Engineer: The target is a protein-tyrosine-phosphatase from Rhabditidae: MASLQEKLLAMKNKLKPTETIVMSESGKEIVEKRNSDGTFEKVEDKPEEDGQDVSNRRRKKVERLQRMGFVVDLKPDMQLAQLYPGVFLGSQDVAAELNLLKANKITHIVNCATGIQDHFPTHFQYLHIDMLDLPTTSMDEHLDTVHAFIDNCLGNNGKVLVHCNAGVSRAATFVLSYIMKKTKSGFNAALQNARTIRPAIRPNDGFIKQLKEYEERIGIEKSQ

The starting minibinder is: EESATVHVNKLSKNLVEVEVYFDGESASLIIPRDQLEDFLFGIEDVLEGVSKIKVKFLYEDEDQ

Structure prediction before any mutation:
């Protein structure tokens, strides 16, 4: 039976753009256009047409989607979820709110998102991990670094926020792996327990696979 | 009525990361920004039982 990931990837591949966008090895995008003979050429940046109202762009996008029948959720996700003593999970909305972070005595921040800056570098100690939320993204490459950062924070009586964009996949994966390591709980138990606190937690299929491999690697006996 | 939740994050000027949640499952894809609307319509065609798509943008459109 095809997973949600497989169904949506197949559907995406049926979308037929006139331009192809390619990520370079450095993560920089390059725009290419397919010619009629099958070759590609680099497309120059197109200047924007006059009359575009930059100050209203978000409102027009929301209105267009609503006219098409979609529900647009404009509500920020402000949950700062403590999943382990001193270890918090949240979205970028939380990570951008200085007063909330200070009120909860956050001292350290793990930023797991590509393209989101460290908002308050003079207030918190940051570990920045550029990760895309894709099934092929490796968590193992960063695992020891993130765990050591959290250990150091907690060892100094600090509190750490681990965040990404939505606070449900990348960041959750690291927090789950940390909980599994520190409590010797299996993946399924750790995930279910974390979801009682933050129901939004939904690591992508690739991260789920890597967490199950991690479970075996650290020697946790699975419940029958 | 079943709904799908779609979170949209900016990766670059021309690319977005879409995170889709439906029926207890999740998926993540990178798509060109100009294909977002077609992608959202495609969700309704591919996922049986979807009657509502809730979209949340995780970034500001301008000057971010």
């Amino acid at each position: 039976m095809a997973s949600l990931q497989e169904k949506l990837l197949a559907m995406k591949n049926k979308l037929k753009p006139t331009e192809t966008i390619v990520m370079s090895e450095s993560g920089k995008e390059i725009v290419e256009k397919r010619n009629s003979d099958g070759t590609f050429e680099k497309v120059e940046d197109k200047p924007e047409e006059d009359g575009q109202d930059v100050s209203n762009r978000r409102r027009k996008k929301v209105e267009r989607l609503q006219r098409m029948g979609f529900v647009v959720d404009l509500k920020p996700d402000m949950q700062l979820a403590q999943l382990y003593p001193g270890v918090f999970l949240g979205s970028q909305d939380v990570a951008a709110e200085l007063n909330l972070l200070k009120a909860n005595k956050i001292t350290h921040i793990v930023n797991c998102a590509t393209g989101i800056q460290d908002h308050f570098p003079t207030h918190f100690q940051y570990l920045h991990i550029d990760m895309l939320d894709l099934p092929t993204t490796s968590m193992d490459e960063h695992l020891d670094t993130v765990h050591a950062f959290i250990d150091n924070c907690l060892g100094n009586n600090g509190k750490v926020l681990v965040h990404c964009n939505a606070g449900v996949s990348r960041a959750a994966t690291f927090v789950l792996s940390y909980i599994m390591k520190k409590t010797k709980s299996g993946f399924n138990a750790a995930l279910q327990n974390a979801r009682t606190i933050r129901p939004a937690i939904r690591p992508n299929d690739g991260f789920i696979k890597q967490l199950k491999e991690y479970e075996e690697r650290i020697g946790i006996e699975k419940s029958q | 009525e079943e709904s799908a939740t779609v979170h949209v994050n900016k990766l670059s000027k021309n690319l977005v990361e879409v995170e889709v949640y439906f029926d207890g499952e999740s998926a993540s894809l990178i798509i060109p920004r100009d294909q977002l609307e077609d992608f959202l319509f495609g969700i309704e065609d591919v996922l049986e039982g979807v009657s509502k798509i809730k979209v949340k943008f995780l970034y500001e459109d301008e000057d971010q």

Analyst: Every structure and binding outcome here is a computed prediction, with no measurement behind it.

Engineer: The first variant is K54->S, on the binder's fourth strand, where the lysine rests against target V71. What happens?

Analyst: Predicted affinity increases, and this variant becomes the reference, the design that further substitutions build on. The serine only grazes target V71 and D73, while binder I43 and V46 gain contact with target L8. A small side chain may let this strand settle more easily.

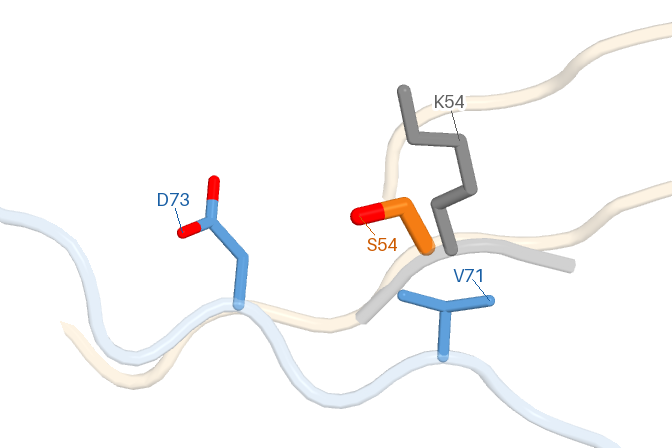
K54->S beside target V71 and D73, with the old side chain gray, the new one orange and target residues blue. Dashes in these pictures mark polar contacts in a single prediction; the text goes by what most predictions agree on, which may be fewer bonds.

Engineer: What about N14->K + S26->A + D34->N? Loop residue N14 touches target I21 and hydrogen-bonds to target E29. S26, on the third strand, skims target L4, Q5 and P203 through D205, and helix residue D34 lies near the like-charged target E19.

Analyst: It comes out ahead in the prediction, and all three substitutions are kept. A26 sits against target R202, while K14 and N34 make only glancing contact. Better packing or relief of charge repulsion could be responsible, but their effects cannot be separated.

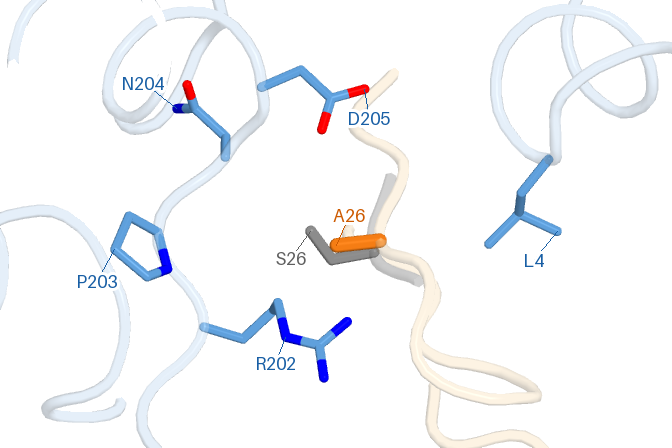
S26->A with target L4, R202, P203, N204 and D205.

Engineer: And V55->I + L58->F + E62->D? V55 makes backbone hydrogen bonds with target V71 and D73. In the binder's tail, L58 touches target N165 and A166, and E62 brushes target V54.

Analyst: Predicted affinity is about the same, so the reference stays. I55 keeps the backbone bonds and reaches target L65 and F70, and F58 adds packing and a backbone hydrogen bond with target Q92. Contacts lost elsewhere, including binder E37 with target M68, may offset those gains.

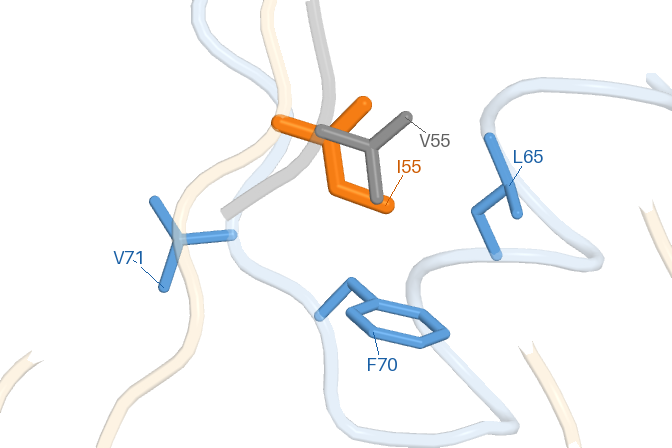
V55->I with target L65, F70 and V71.

Engineer: Next is K10->N + A26->Y + I53->Y. First-strand K10 grazes target T114, A26 lies against target R202, and I53 contacts target F70 while pairing its backbone with target V71.

Analyst: This falls far behind in the prediction and is dropped. No reliable bound arrangement emerges, so there are no new contacts to read. Tyrosine might be too bulky at binder position 26 or 53, though that is conjecture.

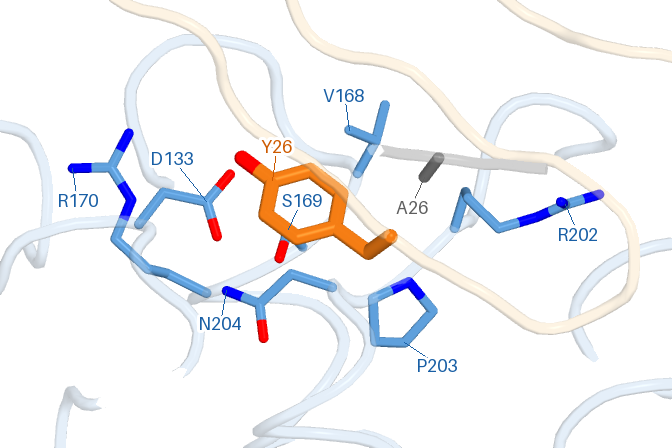
A26->Y, laid onto the earlier design's pose, with target residues including D133, V168, R170 and R202.

Engineer: How does E17->R + S54->H + D63->Q fare? Second-strand E17 touches target D133 despite their like charges, and S54 skims target V71 and D73. Tail residue D63 lies against target E48 and forms a salt bridge with target R57.

Analyst: Predicted affinity decreases sharply, and the reference stands. The binder can no longer be placed with confidence. Arginine facing an aspartate looks attractive, but it could also meet repulsion from target R170, which pairs with E17 in the starting design. Either accompanying substitution could equally be responsible.

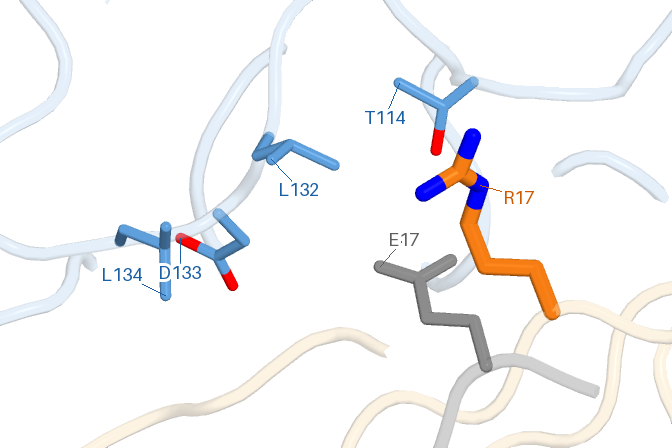
E17->R with target T114, L132, D133 and L134.

Engineer: What of T5->R + E44->Y + L58->F? Neither T5 on the first strand nor E44 on the helix has a steady target contact, and L58 rests on target N165 and A166.

Analyst: Predicted affinity increases, making this the reference. F58 keeps those contacts and again packs and hydrogen-bonds through its backbone with target Q92. Y44 just reaches target F70, and R5 has no steady partner. The phenyl ring plausibly helps by covering more surface, but the earlier combination containing it is neutral, so it cannot take sole credit.

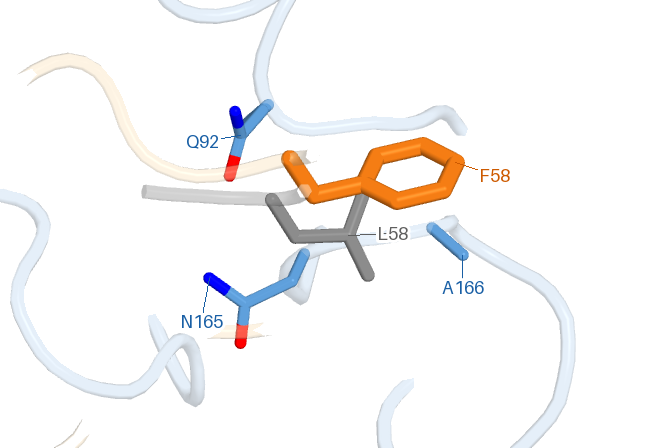
L58->F with target Q92, N165 and A166.

Engineer: Does Y21->F alone matter? That second-strand tyrosine leans on target R202.

Analyst: The prediction is essentially level, and tyrosine stays. Phenylalanine contacts target V168 as well as R202, which suggests that the ring does the packing and the hydroxyl is dispensable.

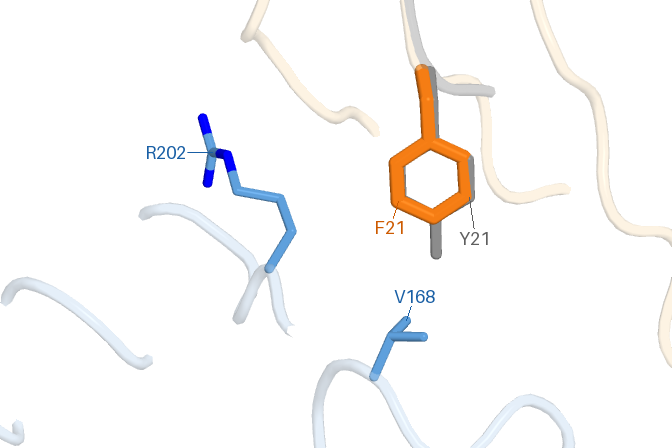
Y21->F with target V168 and R202.

Engineer: Then Q35->E + G42->E + E62->D? On the helix, Q35 touches target L15 and G42 grazes target M11. E62 brushes target S55.

Analyst: Predicted affinity hardly moves, and none is kept. E35 now meets target P17, E42 rests on target M11, and D62 touches target V54. The helix meanwhile loses contacts with target M68 and F70, so this looks like an even trade.

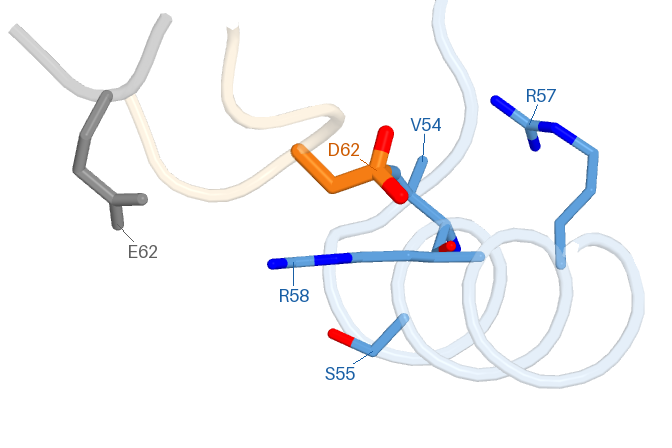
E62->D, with the old binder laid onto the new pose, beside target V54, S55, R57 and R58.

Engineer: Consider H7->Y + Q35->Y + F58->E. First-strand H7 skims target A166, Q35 touches target L15, and F58 covers target Q92, N165 and A166.

Analyst: The variant comes out far behind in the prediction and is set aside. Y7 lies against target A166, and Y35 spans target L15, K16 and P17. E58 hydrogen-bonds to target Q92 but gives up target N165 and A166 and brings a negative charge near target D93. That lost packing and repulsion are plausible causes, though the tyrosines may contribute.

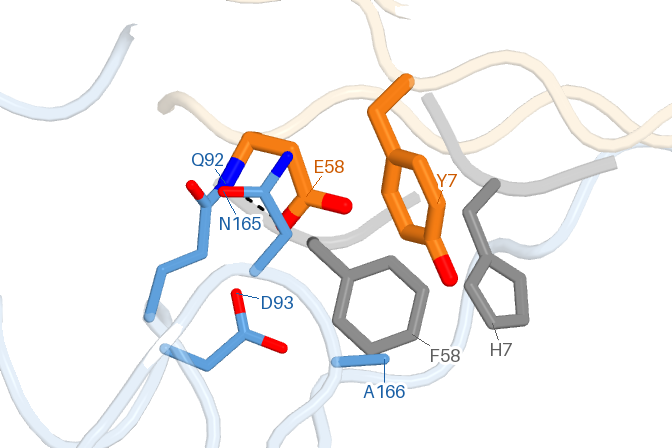
F58->E + H7->Y with target Q92, D93, N165 and A166.

Engineer: What happens with A27->F + F41->W + S54->M? Third-strand A27 contacts target L4 and Q5, helix residue F41 sits on target M68 and F70, and S54 touches target V71 in this reference.

Analyst: There is a large decrease in predicted affinity, so the reference holds. W41 and M54 keep the same partners, while F27 also reaches target L8, L9 and P135. However, binder S28 loses its backbone hydrogen bond to target Q5, and binder L29 loses target L9. The ring may wedge the strand away from that target helix, although its effect is not isolated.

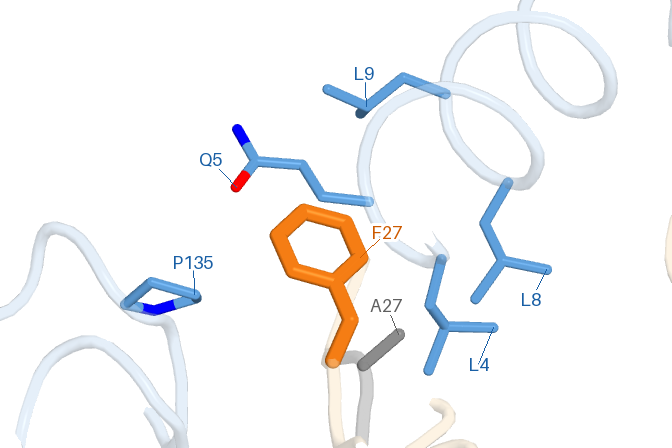
A27->F with target L4, Q5, L8, L9 and P135.

Engineer: And K52->R + S54->K + F58->L? K52 and S54 both touch target V71 from the fourth strand, and F58 engages target Q92, N165 and A166.

Analyst: Predicted affinity decreases, and the variant is not kept. R52 and K54 still contact target V71, with K54 adding target D73, but L58 loses both the packing and the hydrogen bond with target Q92. Two substitutions restore starting residues, which fits a preference for serine at 54, phenylalanine at 58, or both.

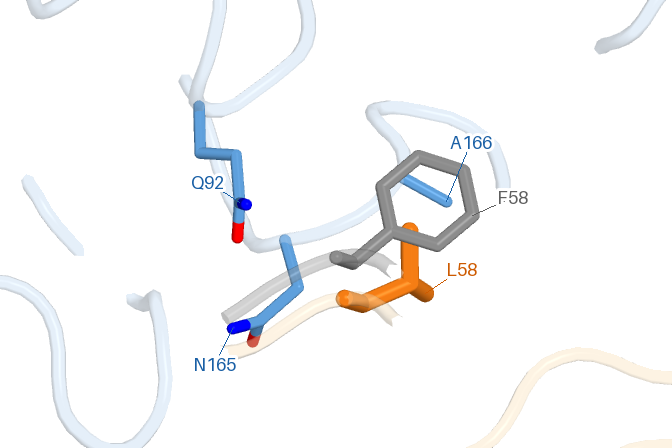
F58->L with target Q92, N165 and A166.

Engineer: How about Y59->H? This tail tyrosine only brushes target Q92 and I116.

Analyst: It roughly ties with the reference in the prediction and is not adopted. Histidine makes firmer contact with target I116, apparently too little to matter.

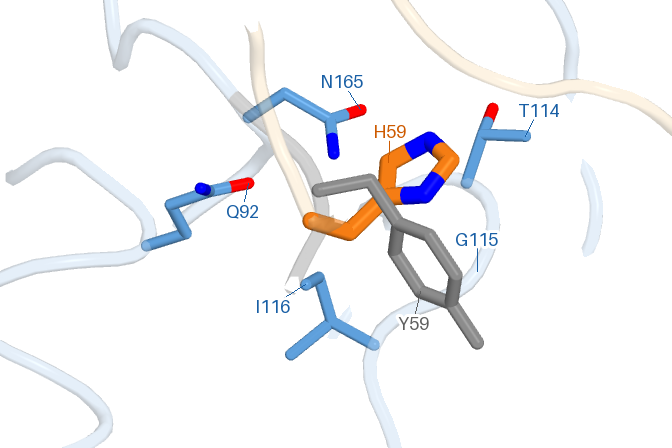
Y59->H with target Q92, T114, G115, I116 and N165.

Engineer: Now Y21->Q + I43->W + I53->R. Y21 rests on target R202, helix residue I43 grazes target L8 and M11, and I53 touches target F70 and pairs with the backbone of target V71.

Analyst: Predicted affinity decreases steeply, leaving the reference in place. With no dependable model of the complex, contacts cannot explain it. Removing a ring, enlarging a helix side chain and putting a charge beside target F70 are all possible causes.

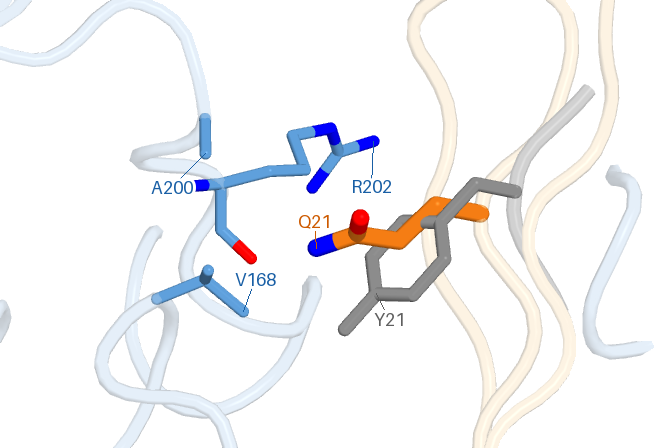
Y21->Q, laid onto the earlier design's pose, with target V168, A200 and R202.

Engineer: What does E25->D + F39->A + E62->M do? Third-strand E25 touches target L4 and hydrogen-bonds to its backbone. Helix residue F39 contacts target L8, M11 and L15, and E62 skims target S55.

Analyst: The prediction puts it far behind, and it is discarded. D25 still touches target L4 but loses the hydrogen bond, A39 retains only target L15, and M62 grazes target R58. Shortening the side chains at 25 and 39 probably costs both a polar anchor and hydrophobic burial, in unknown proportions.

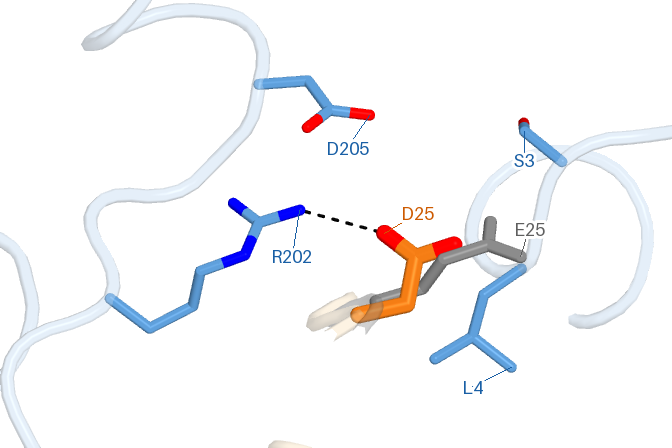
E25->D with target S3, L4, R202 and D205.

Engineer: And I53->V + K56->I + E60->H? I53 contacts target F70 and the backbone of target V71. Along the same strand, K56 touches target D73 and hydrogen-bonds to the backbone of target K75. Tail residue E60 brushes target I116 and H119.

Analyst: Predicted affinity decreases greatly, so the reference is retained. The binder's placement becomes uncertain, leaving no contacts to interpret. Valine offers less hydrophobic surface, and isoleucine cannot hydrogen-bond through its side chain as lisine-like donors can, so the fourth strand may lose its hold.

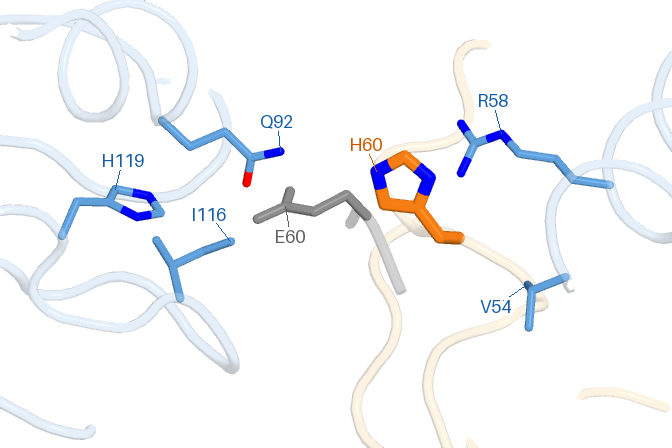
E60->H, laid onto the earlier design's pose, with target V54, R58, Q92, I116 and H119.

Engineer: Which design is best overall?

Analyst: The one carrying T5->R + N14->K + S26->A + D34->N + E44->Y + K54->S + L58->F. It comes out far ahead of the start in the prediction, with a confidently modelled interface: EESARVHVNKLSKKLVEVEVYFDGEAASLIIPRNQLEDFLFGIYDVLEGVSKISVKFFYEDEDQ

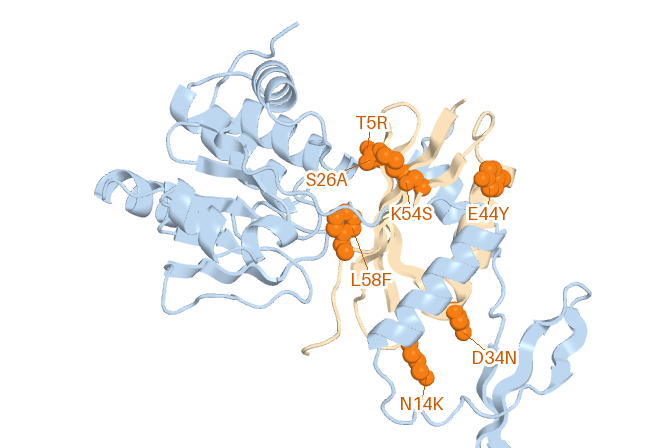
The whole final complex, with the target pale blue, the binder pale orange and side chains that differ from the start as orange spheres.

Engineer: What does this target want from a binder?

Analyst: The predictions favor hydrophobic cover for two target patches. Binder L29 and F39 lie along the stretch from target L8 to L15, while binder L40, F41 and I53 gather around target F70. Binder I53 and V55 also pair their backbones with target V71 and D73, and binder E25, S28, E37 and K56 supply polar anchors.

On the binder, they favor a small residue at 54, where serine is the only gain shown by a lone substitution, and accept either tyrosine or phenylalanine at 21. Less certainly, they favor alanine at 26 and 27, a neutral residue at 34 and phenylalanine at 58.

The warnings all come from combined substitutions: avoid bulk at binder positions 26, 27 and 54, arginine at 17, negative charge at 58, shortening 25 or 39, and replacing I53 or K56. Extra contacts alone do not reliably raise predicted affinity, especially when existing packing or backbone hydrogen bonds are lost in exchange.